# Side-chain replacements in a minibinder against a MazG domain protein

The target was an NTP pyrophosphohydrolase MazG putative catalytic core domain-containing protein from a marine sediment metagenome, possibly a single domain of it. Its binding site was a helical surface mixing charged, polar and nonpolar side chains.

Target sequence: MPYIPQERRQELYPLISKVAGEIQAAVESGIGKRGGEVNFVICSLVDMLYDRNYTELSAAIGDVECAKHEIQRRLLDPYENEKITENGDVFA

Starting minibinder, 87 residues: HHLSPAQKANQDAQAQAVRNAMQVLIDQTQELWDENKALRRQVEENEGDEKKVAELRAQIAETLGKIRALTAILEILLPILRAIQAQ

Predicted structure:
């Protein structure tokens, strides 16, 4: 889960902000597309940190799935709940 | 080989001061990321108004420049923190 100790967040944040800034600058200048850039970063981290064997790659898939699930839970679902309130539900 | 209790307490205090300074800069950087996102939303909202879009894109570039500067300061502080903790 991404809720690591604050000290580790402080140490990783500068590196993450640097990557995010370079991606956004490339998107703004028209030389990059956000989706491809983000995908490359995620896949590159997996390639660098996990060995090429079944146990390690299965763990990597699980870790990426946990990140995807947390984004859906914390970011997407609240947004969609706001849309239900604004525009009405589609399920009875 | 081991630090005295007073030396360890001083080392911890120095490290915490650097971490506090880093957190201030991280919070400021996060505010700039929020501003950057808001400006990008305004570009979408003003599609077709070429003058307004150009002004918004200049402001976006300015926020990215500030983010880059704060990030560079944070990158200088990180090895300082690690050097204190390695003493």
């Amino acid at each position: 889960m991404p809720y690591i100790p604050q000290e580790r967040r402080q140490e990783l944040y500068p590196l993450i902000s640097k990557v995010a800034g370079e991606i956004q600058a490339a998107v703004e200048s028209g030389i990059g597309k956000r989706g491809g850039e983000v995908n490359f970063v995620i896949c590159s981290l997996v390639d660098m940190l996990y060995d090429r064997n079944y146990t390690e790659l299965s763990a990597a898939i699980g870790d990426v799935e946990c990140a995807k699930h947390e984004i859906q839970r914390r970011l997407l679902d609240p947004y969609e709940n706001e849309k239900i309130t604004e525009n009405g539900d589609v399920f009875a | 080989h081991h630090l005295s209790p007073a030396q360890k307490a001083n080392q911890d205090a120095q490290a915490q001061a650097v971490r506090n300074a880093m957190q201030v800069l991280i919070d400021q950087t996060q505010e700039l990321w929020d501003e950057n996102k808001a400006l990008r939303r305004q570009v979408e909202e003003n599609e077709g108004d070429e003058k307004k879009v150009a002004e918004l894109r200049a402001q976006i570039a300015e926020t990215l420049g500030k983010i880059r500067a704060l990030t560079a300061i944070l990158e200088i502080l990180l090895p300082i923190l690690r050097a204190i903790q390695a003493q």

The site ran from Gln6 to Glu28 of the target, and two binder helices lay against it. On binder helix 1, Arg19 and Gln23 made polar contacts around target Glu7, Gln10 and Glu11, Ile26 and Thr29 rested on target Tyr13, and Trp33 reached from target Ser17 to Gln24. Helix 2 ran back along the site, from binder Arg57 at target Glu28 to binder Leu78 at target Glu11.

All structures and binding effects here were computed predictions, presumably reasonable guesses but not measurements. In each round, a script made replacements in the incumbent, the best design so far, and the variant was compared with it.

Round 1. I26Y made the modelled interaction much weaker. Binder Ile26, on helix 1, had nestled against target Gln10 and Tyr13, and with tyrosine there the binder could not be placed with confidence. This suggested a spot sensitive to side-chain shape, which a large aromatic ring did not fit. Isoleucine stayed.

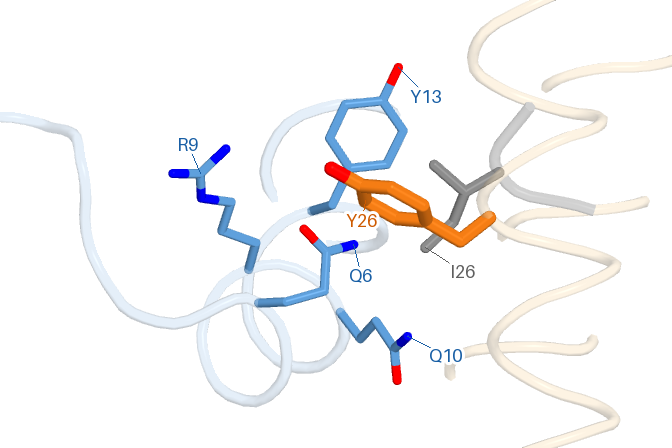
I26Y is shown with the old side chain in gray, the new one in orange, and target Gln6, Arg9, Gln10 and Tyr13 in blue. Each close-up shows one of several predicted models, with close polar atoms joined by dashes; the discussion ignores those that don't recur across predictions.

Round 2. R68Q, on helix 2, was predicted to boost binding. Binder Arg68 had formed a salt bridge with target Glu22, whereas glutamine only grazed target Gly21 and Ala25. The salt bridges from binder Arg19 to target Glu7 and from binder Glu75 to target Lys18 also disappeared. A shorter, neutral side chain may have sat more easily over those small residues, but the contacts did not explain the gain. The variant became the incumbent.

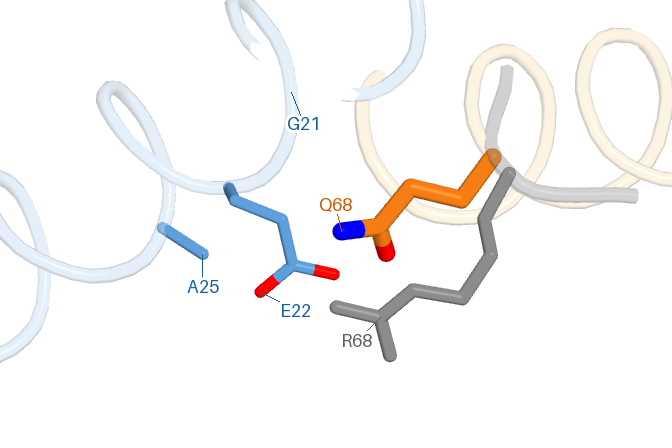
R68Q is shown with target Gly21, Glu22 and Ala25.

Round 3. With L78H, the modelled interaction got far weaker. Binder Leu78, late in helix 2, had lain against target Glu11, and the histidine variant had no reliable docking arrangement. Leucine can cover the nonpolar stem of a glutamate, and a flat, polar ring probably could not reproduce that fit. The replacement was dropped.

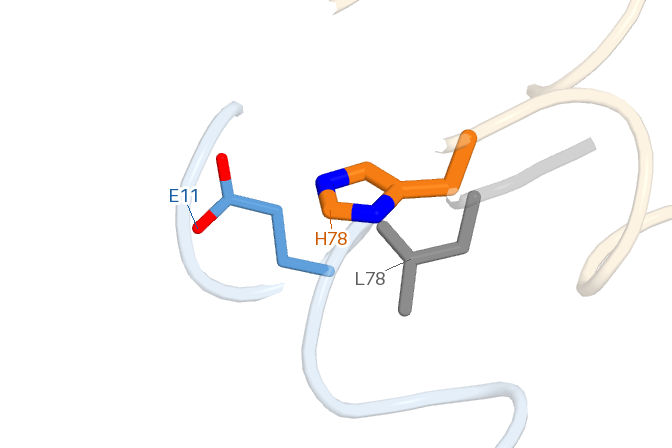
L78H is shown beside target Glu11.

Round 4. R40M/I67M left predicted binding about the same. On helix 1, binder Arg40 had leaned on target Gln24 while sitting near the like charge of target Arg34; methionine only brushed target Gln24 and Glu28. On helix 2, binder Ile67 had skimmed target Ser17, and Met67 made no lasting contact. Relief of repulsion may have been offset by lost packing, though the replacements were not separated. Neither was kept.

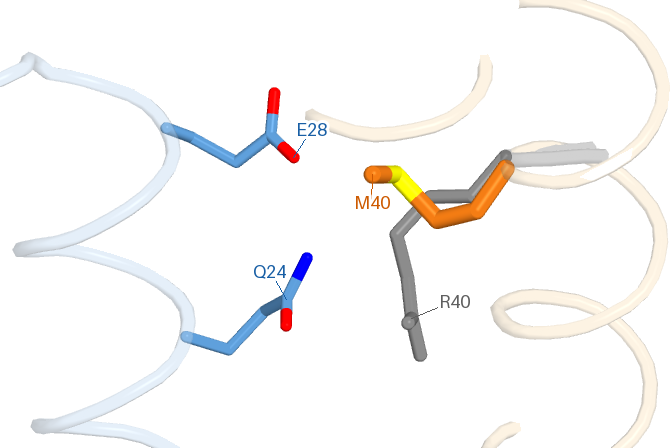
R40M is shown with target Gln24 and Glu28.

Round 5. I26L was predicted to diminish binding sharply. In place of a complex with binder Ile26 seated on target Gln10 and Tyr13, there was no dependable placement. Leucine matches isoleucine in size and hydrophobicity but branches one carbon farther from the backbone. Taken with the tyrosine result, this implied that the position needed isoleucine's particular shape, and the incumbent stood.

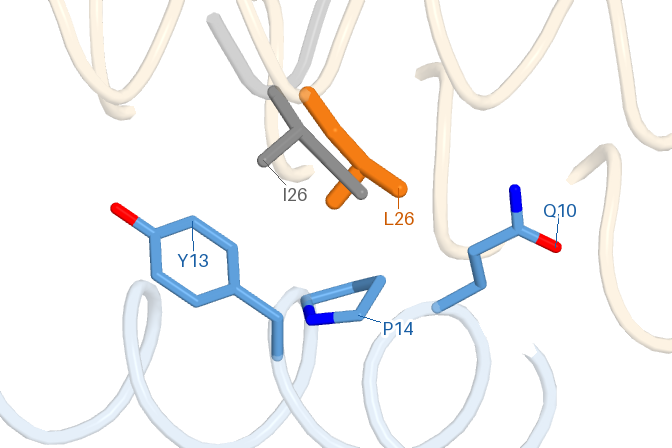
I26L is shown with target Gln10, Tyr13 and Pro14.

Round 6. L78I/Q85R, both on helix 2, weakened the modelled interaction. Binder Ile78 kept leucine's contact with target Glu11 and added Pro14, while Arg85 formed salt bridges with target Glu7 and Glu11, where glutamine had scarcely reached Glu11. Binder Thr71 also gained target Pro14, and binder Glu75 paired again with target Lys18. However, binder Arg19 lost its hydrogen bonds to the target's Glu7 backbone and Gln10, along with its salt bridge to Glu11. The new arginine may have competed with Arg19 for the same acidic patch, but neither replacement was tested alone. Both were discarded.

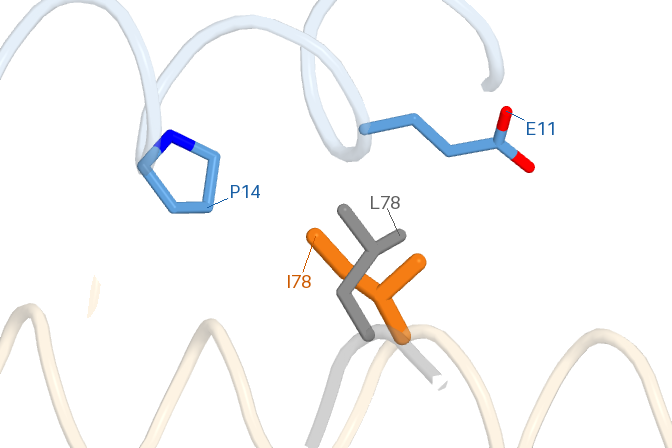
L78I is shown with target Glu11 and Pro14.

Round 7. M22V, on helix 1, was predicted to diminish binding. Binder Met22 had lightly touched target Gln10 and Pro14, and valine kept only the faint contact with Gln10. Nearby, binder Arg19 lost its hold on target Glu7 and its hydrogen bond to Gln10, although binder Glu75 regained its salt bridge to target Lys18. The longer methionine perhaps helped to support the arrangement around Arg19, and it was retained.

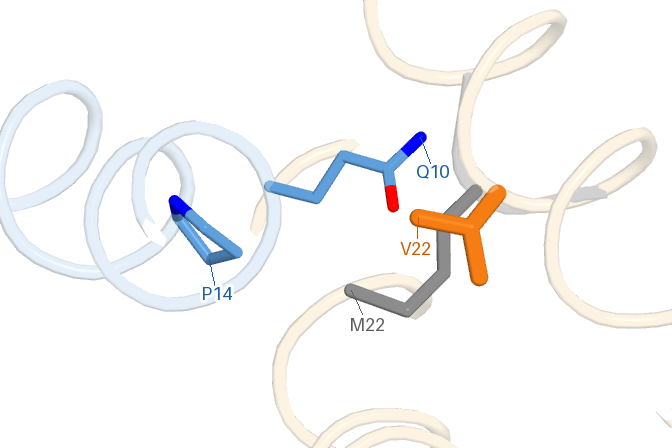
M22V is shown with target Gln10 and Pro14.

Round 8. The modelled interaction became much weaker with L78D. Leucine had rested against target Glu11, whereas the aspartate variant could not be positioned reliably. As with histidine, the likely cost was the loss of a well-fitted nonpolar side chain, here compounded by a negative charge facing a glutamate. Binder Leu78 remained.

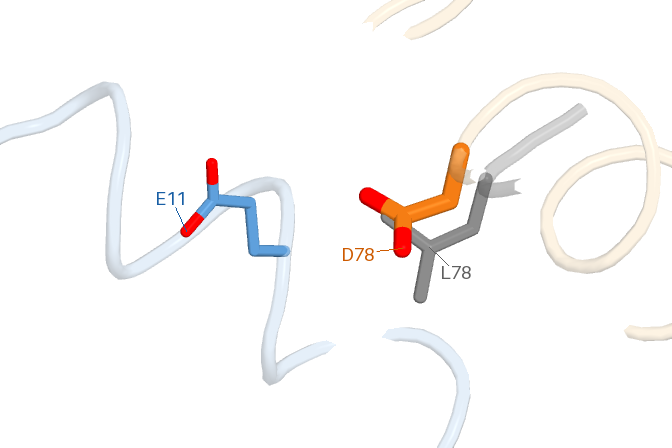
L78D is shown beside target Glu11.

Round 9. R19K/Q23M, on helix 1, was predicted to diminish binding greatly. Binder Arg19 had lain along target Glu7, hydrogen-bonded to its backbone and to Gln10, and paired with Glu11. Lysine offered only a salt bridge to Glu7. Binder Gln23 had also hydrogen-bonded to target Gln10, which methionine merely grazed. The return of the salt bridge between binder Glu75 and target Lys18 did not compensate. Loss of the hydrogen-bond network was the probable cause, though the share of each replacement was unknown. The pair was rejected.

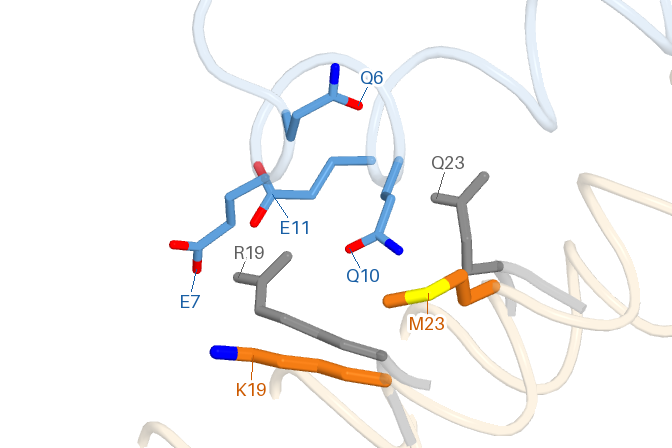
R19K/Q23M is shown with target Gln6, Glu7, Gln10 and Glu11.

Round 10. T71K gave a far weaker modelled interaction. Binder Thr71, on helix 2 at the middle of the interface, had hydrogen-bonded to target Ser17 and fitted against Ser17 and Lys18. With lysine, no trustworthy complex emerged. A long, positive side chain presumably crowded this close approach and brought like charge toward target Lys18. Threonine was kept.

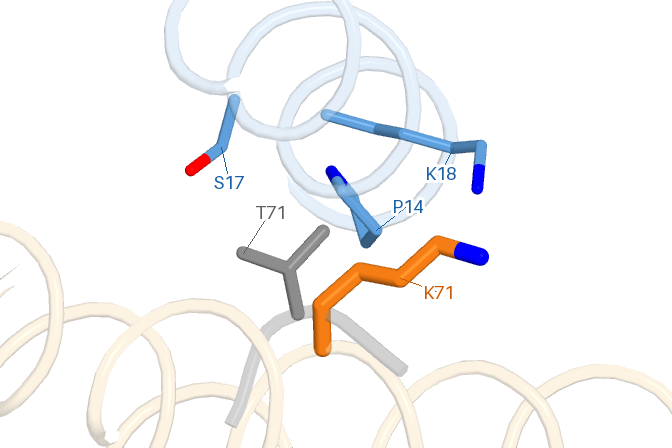
T71K is shown with target Pro14, Ser17 and Lys18.

Round 11. I26Y, tried again with R68Q now present, was once more predicted to diminish binding severely. Binder Ile26 had still sat against target Gln10 and Tyr13, and the variant's placement was again uncertain. The change on helix 2 evidently did nothing to accommodate the ring, and the incumbent was unchanged.

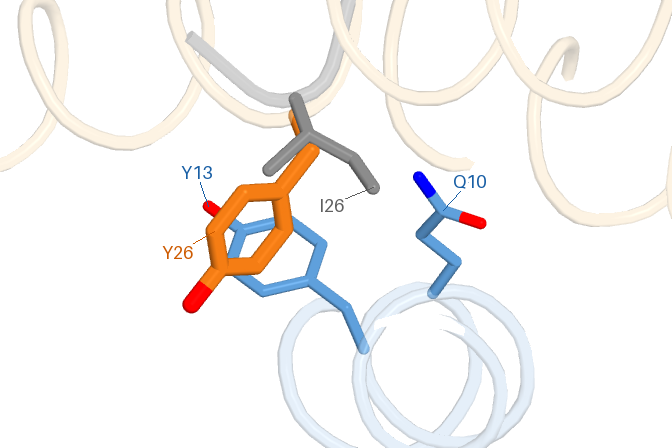
I26Y is shown with target Gln10 and Tyr13, with the variant laid onto the earlier design's pose.

Round 12. With E75L, on helix 2, the modelled interaction got stronger. In the incumbent, binder Glu75 had lain against target Lys18 without forming a salt bridge. Leucine kept that contact and extended it to target Pro14 and Leu15. These residues and the hydrocarbon stem of the lysine apparently formed a patch better served by a nonpolar partner than by an opposite charge. E75L was carried forward alongside R68Q.

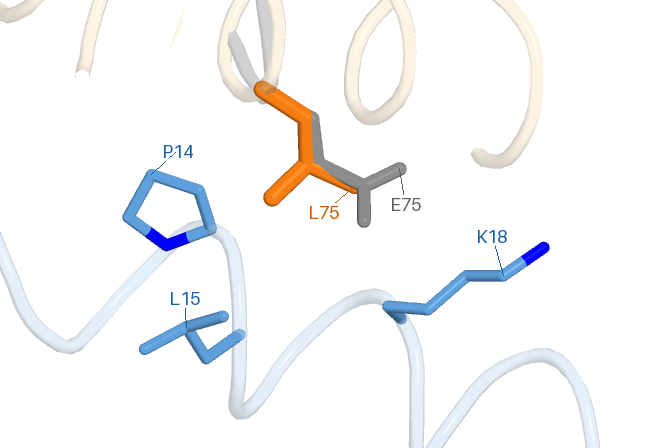
E75L is shown with target Pro14, Leu15 and Lys18.

Round 13. D34A made no appreciable difference to predicted binding. Neither aspartate nor alanine at this helix 1 position had a persistent contact with the target. Binder Gln30 came to rest on target Tyr13 in the variant, but with no evident benefit, and the replacement was not adopted.

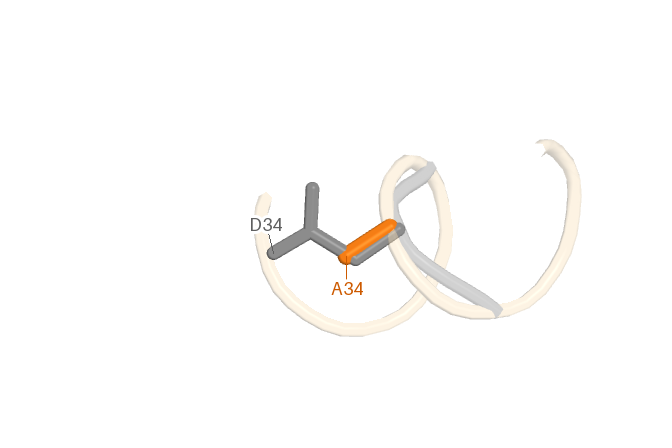
D34A is shown, with no target residue close enough to be drawn.

Round 14. After A9K/A38D, the modelled interaction was essentially unchanged. Both helix 1 positions lacked steady contact with the target before and after, so the new charges probably had nothing there to attract or repel. Both alanines stayed.

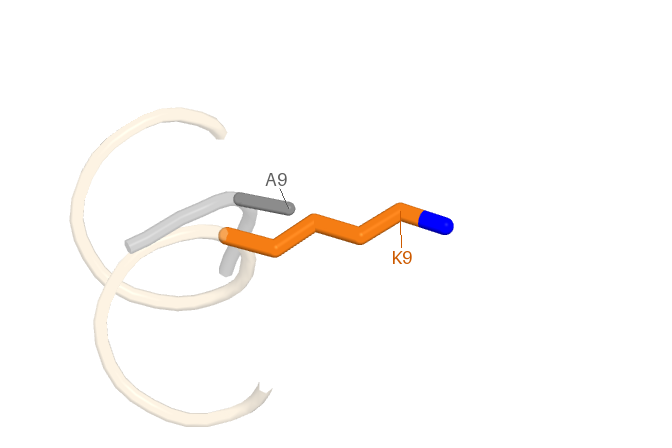
A9K is shown, with no target residue near enough to appear.

Round 15. N36M/R40S, on helix 1, was predicted to boost binding. Binder Asn36 had hardly reached target Gln24, whereas methionine settled against it. Serine at position 40 gave up arginine's contact with Gln24 and removed the positive charge near target Arg34. Elsewhere, binder Leu75 lost its contact with target Leu15. The pair plausibly kept Gln24 covered while relieving repulsion, which would fit the lack of gain in round 4, where the charge went but the packing was not replaced. Neither replacement could be credited alone, and both entered the incumbent.

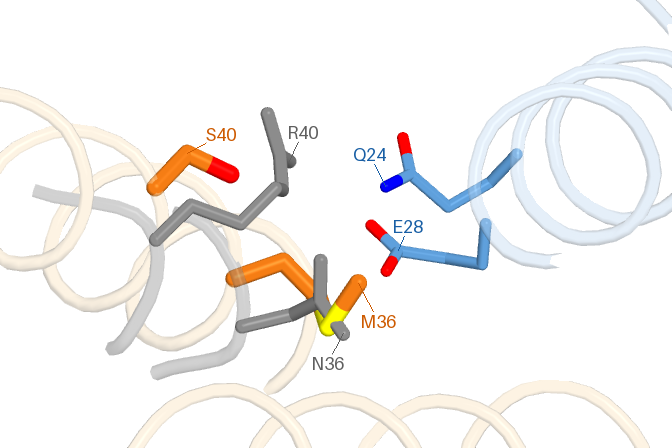
N36M/R40S is shown with target Gln24 and Glu28.

Round 16. A21P left the modelled interaction about as strong as before. Neither residue at this helix 1 position engaged the target steadily. Proline usually strains a helix because it lacks a backbone amide hydrogen, so the neutral prediction was weak evidence that the fold would tolerate it. Alanine was retained.

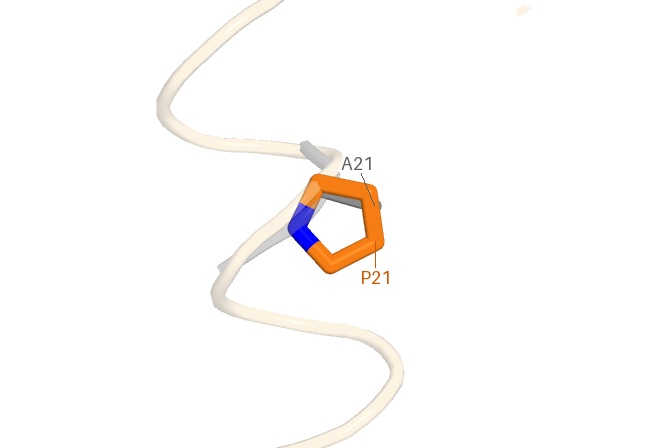
A21P is shown, with no target residue close enough to be drawn.

Round 17. Predicted binding held steady with A9K on its own. As in round 14, neither alanine nor lysine at this early helix 1 position found a lasting partner on the target, and the replacement was not kept.

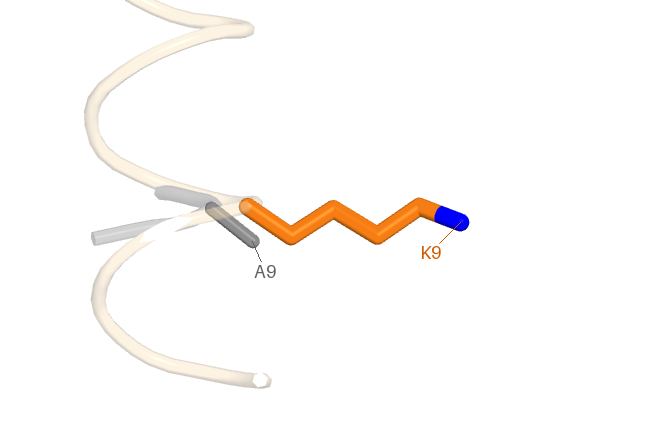
A9K is shown, with no target residue within drawing range.

The best design overall carried N36M/R40S/R68Q/E75L. Its modelled interaction was far stronger than that of the starting design, and its interface was predicted with confidence.

Final sequence: HHLSPAQKANQDAQAQAVRNAMQVLIDQTQELWDEMKALSRQVEENEGDEKKVAELRAQIAETLGKIQALTAILLILLPILRAIQAQ

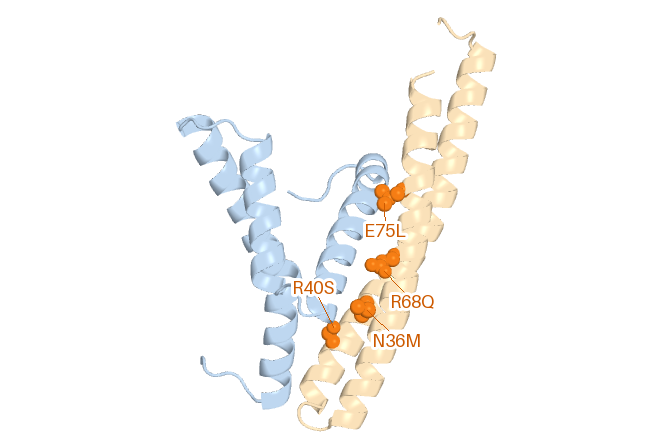
The whole final complex is shown with the target in pale blue, the binder in pale orange, and the side chains that differ from the start as orange spheres.

On helix 1, the predictions favored the hydrogen-bonding pair Arg19 and Gln23 facing target Gln6, Glu7, Gln10 and Glu11, with methionine preferred to valine at binder position 22. They favored isoleucine at binder position 26, against target Gln10 and Tyr13, and Met36 on target Gln24 combined with a small, neutral Ser40. On helix 2, they favored glutamine over arginine at position 68, the compact hydroxyl-bearing Thr71 at target Ser17, and leucines at 75 and 78 against target Pro14, Lys18 and Glu11. Binder Thr29, Trp33, Arg57, Ile60, Leu64 and Leu74 also carried the modelled interface, but were never varied.

The predictions disfavored reshaping binder position 26, placing polar or acidic side chains at 78, putting a long cation at 71, and changes that disturbed the contacts of Arg19. Replacements away from the interface brought no benefit, and added salt bridges were a poor guide, since several variants gained them while predicted binding fell. Even beside charged target residues, the predictions favored close-fitting nonpolar contact, with the hydrogen bonds to target Gln10 and Ser17 left intact.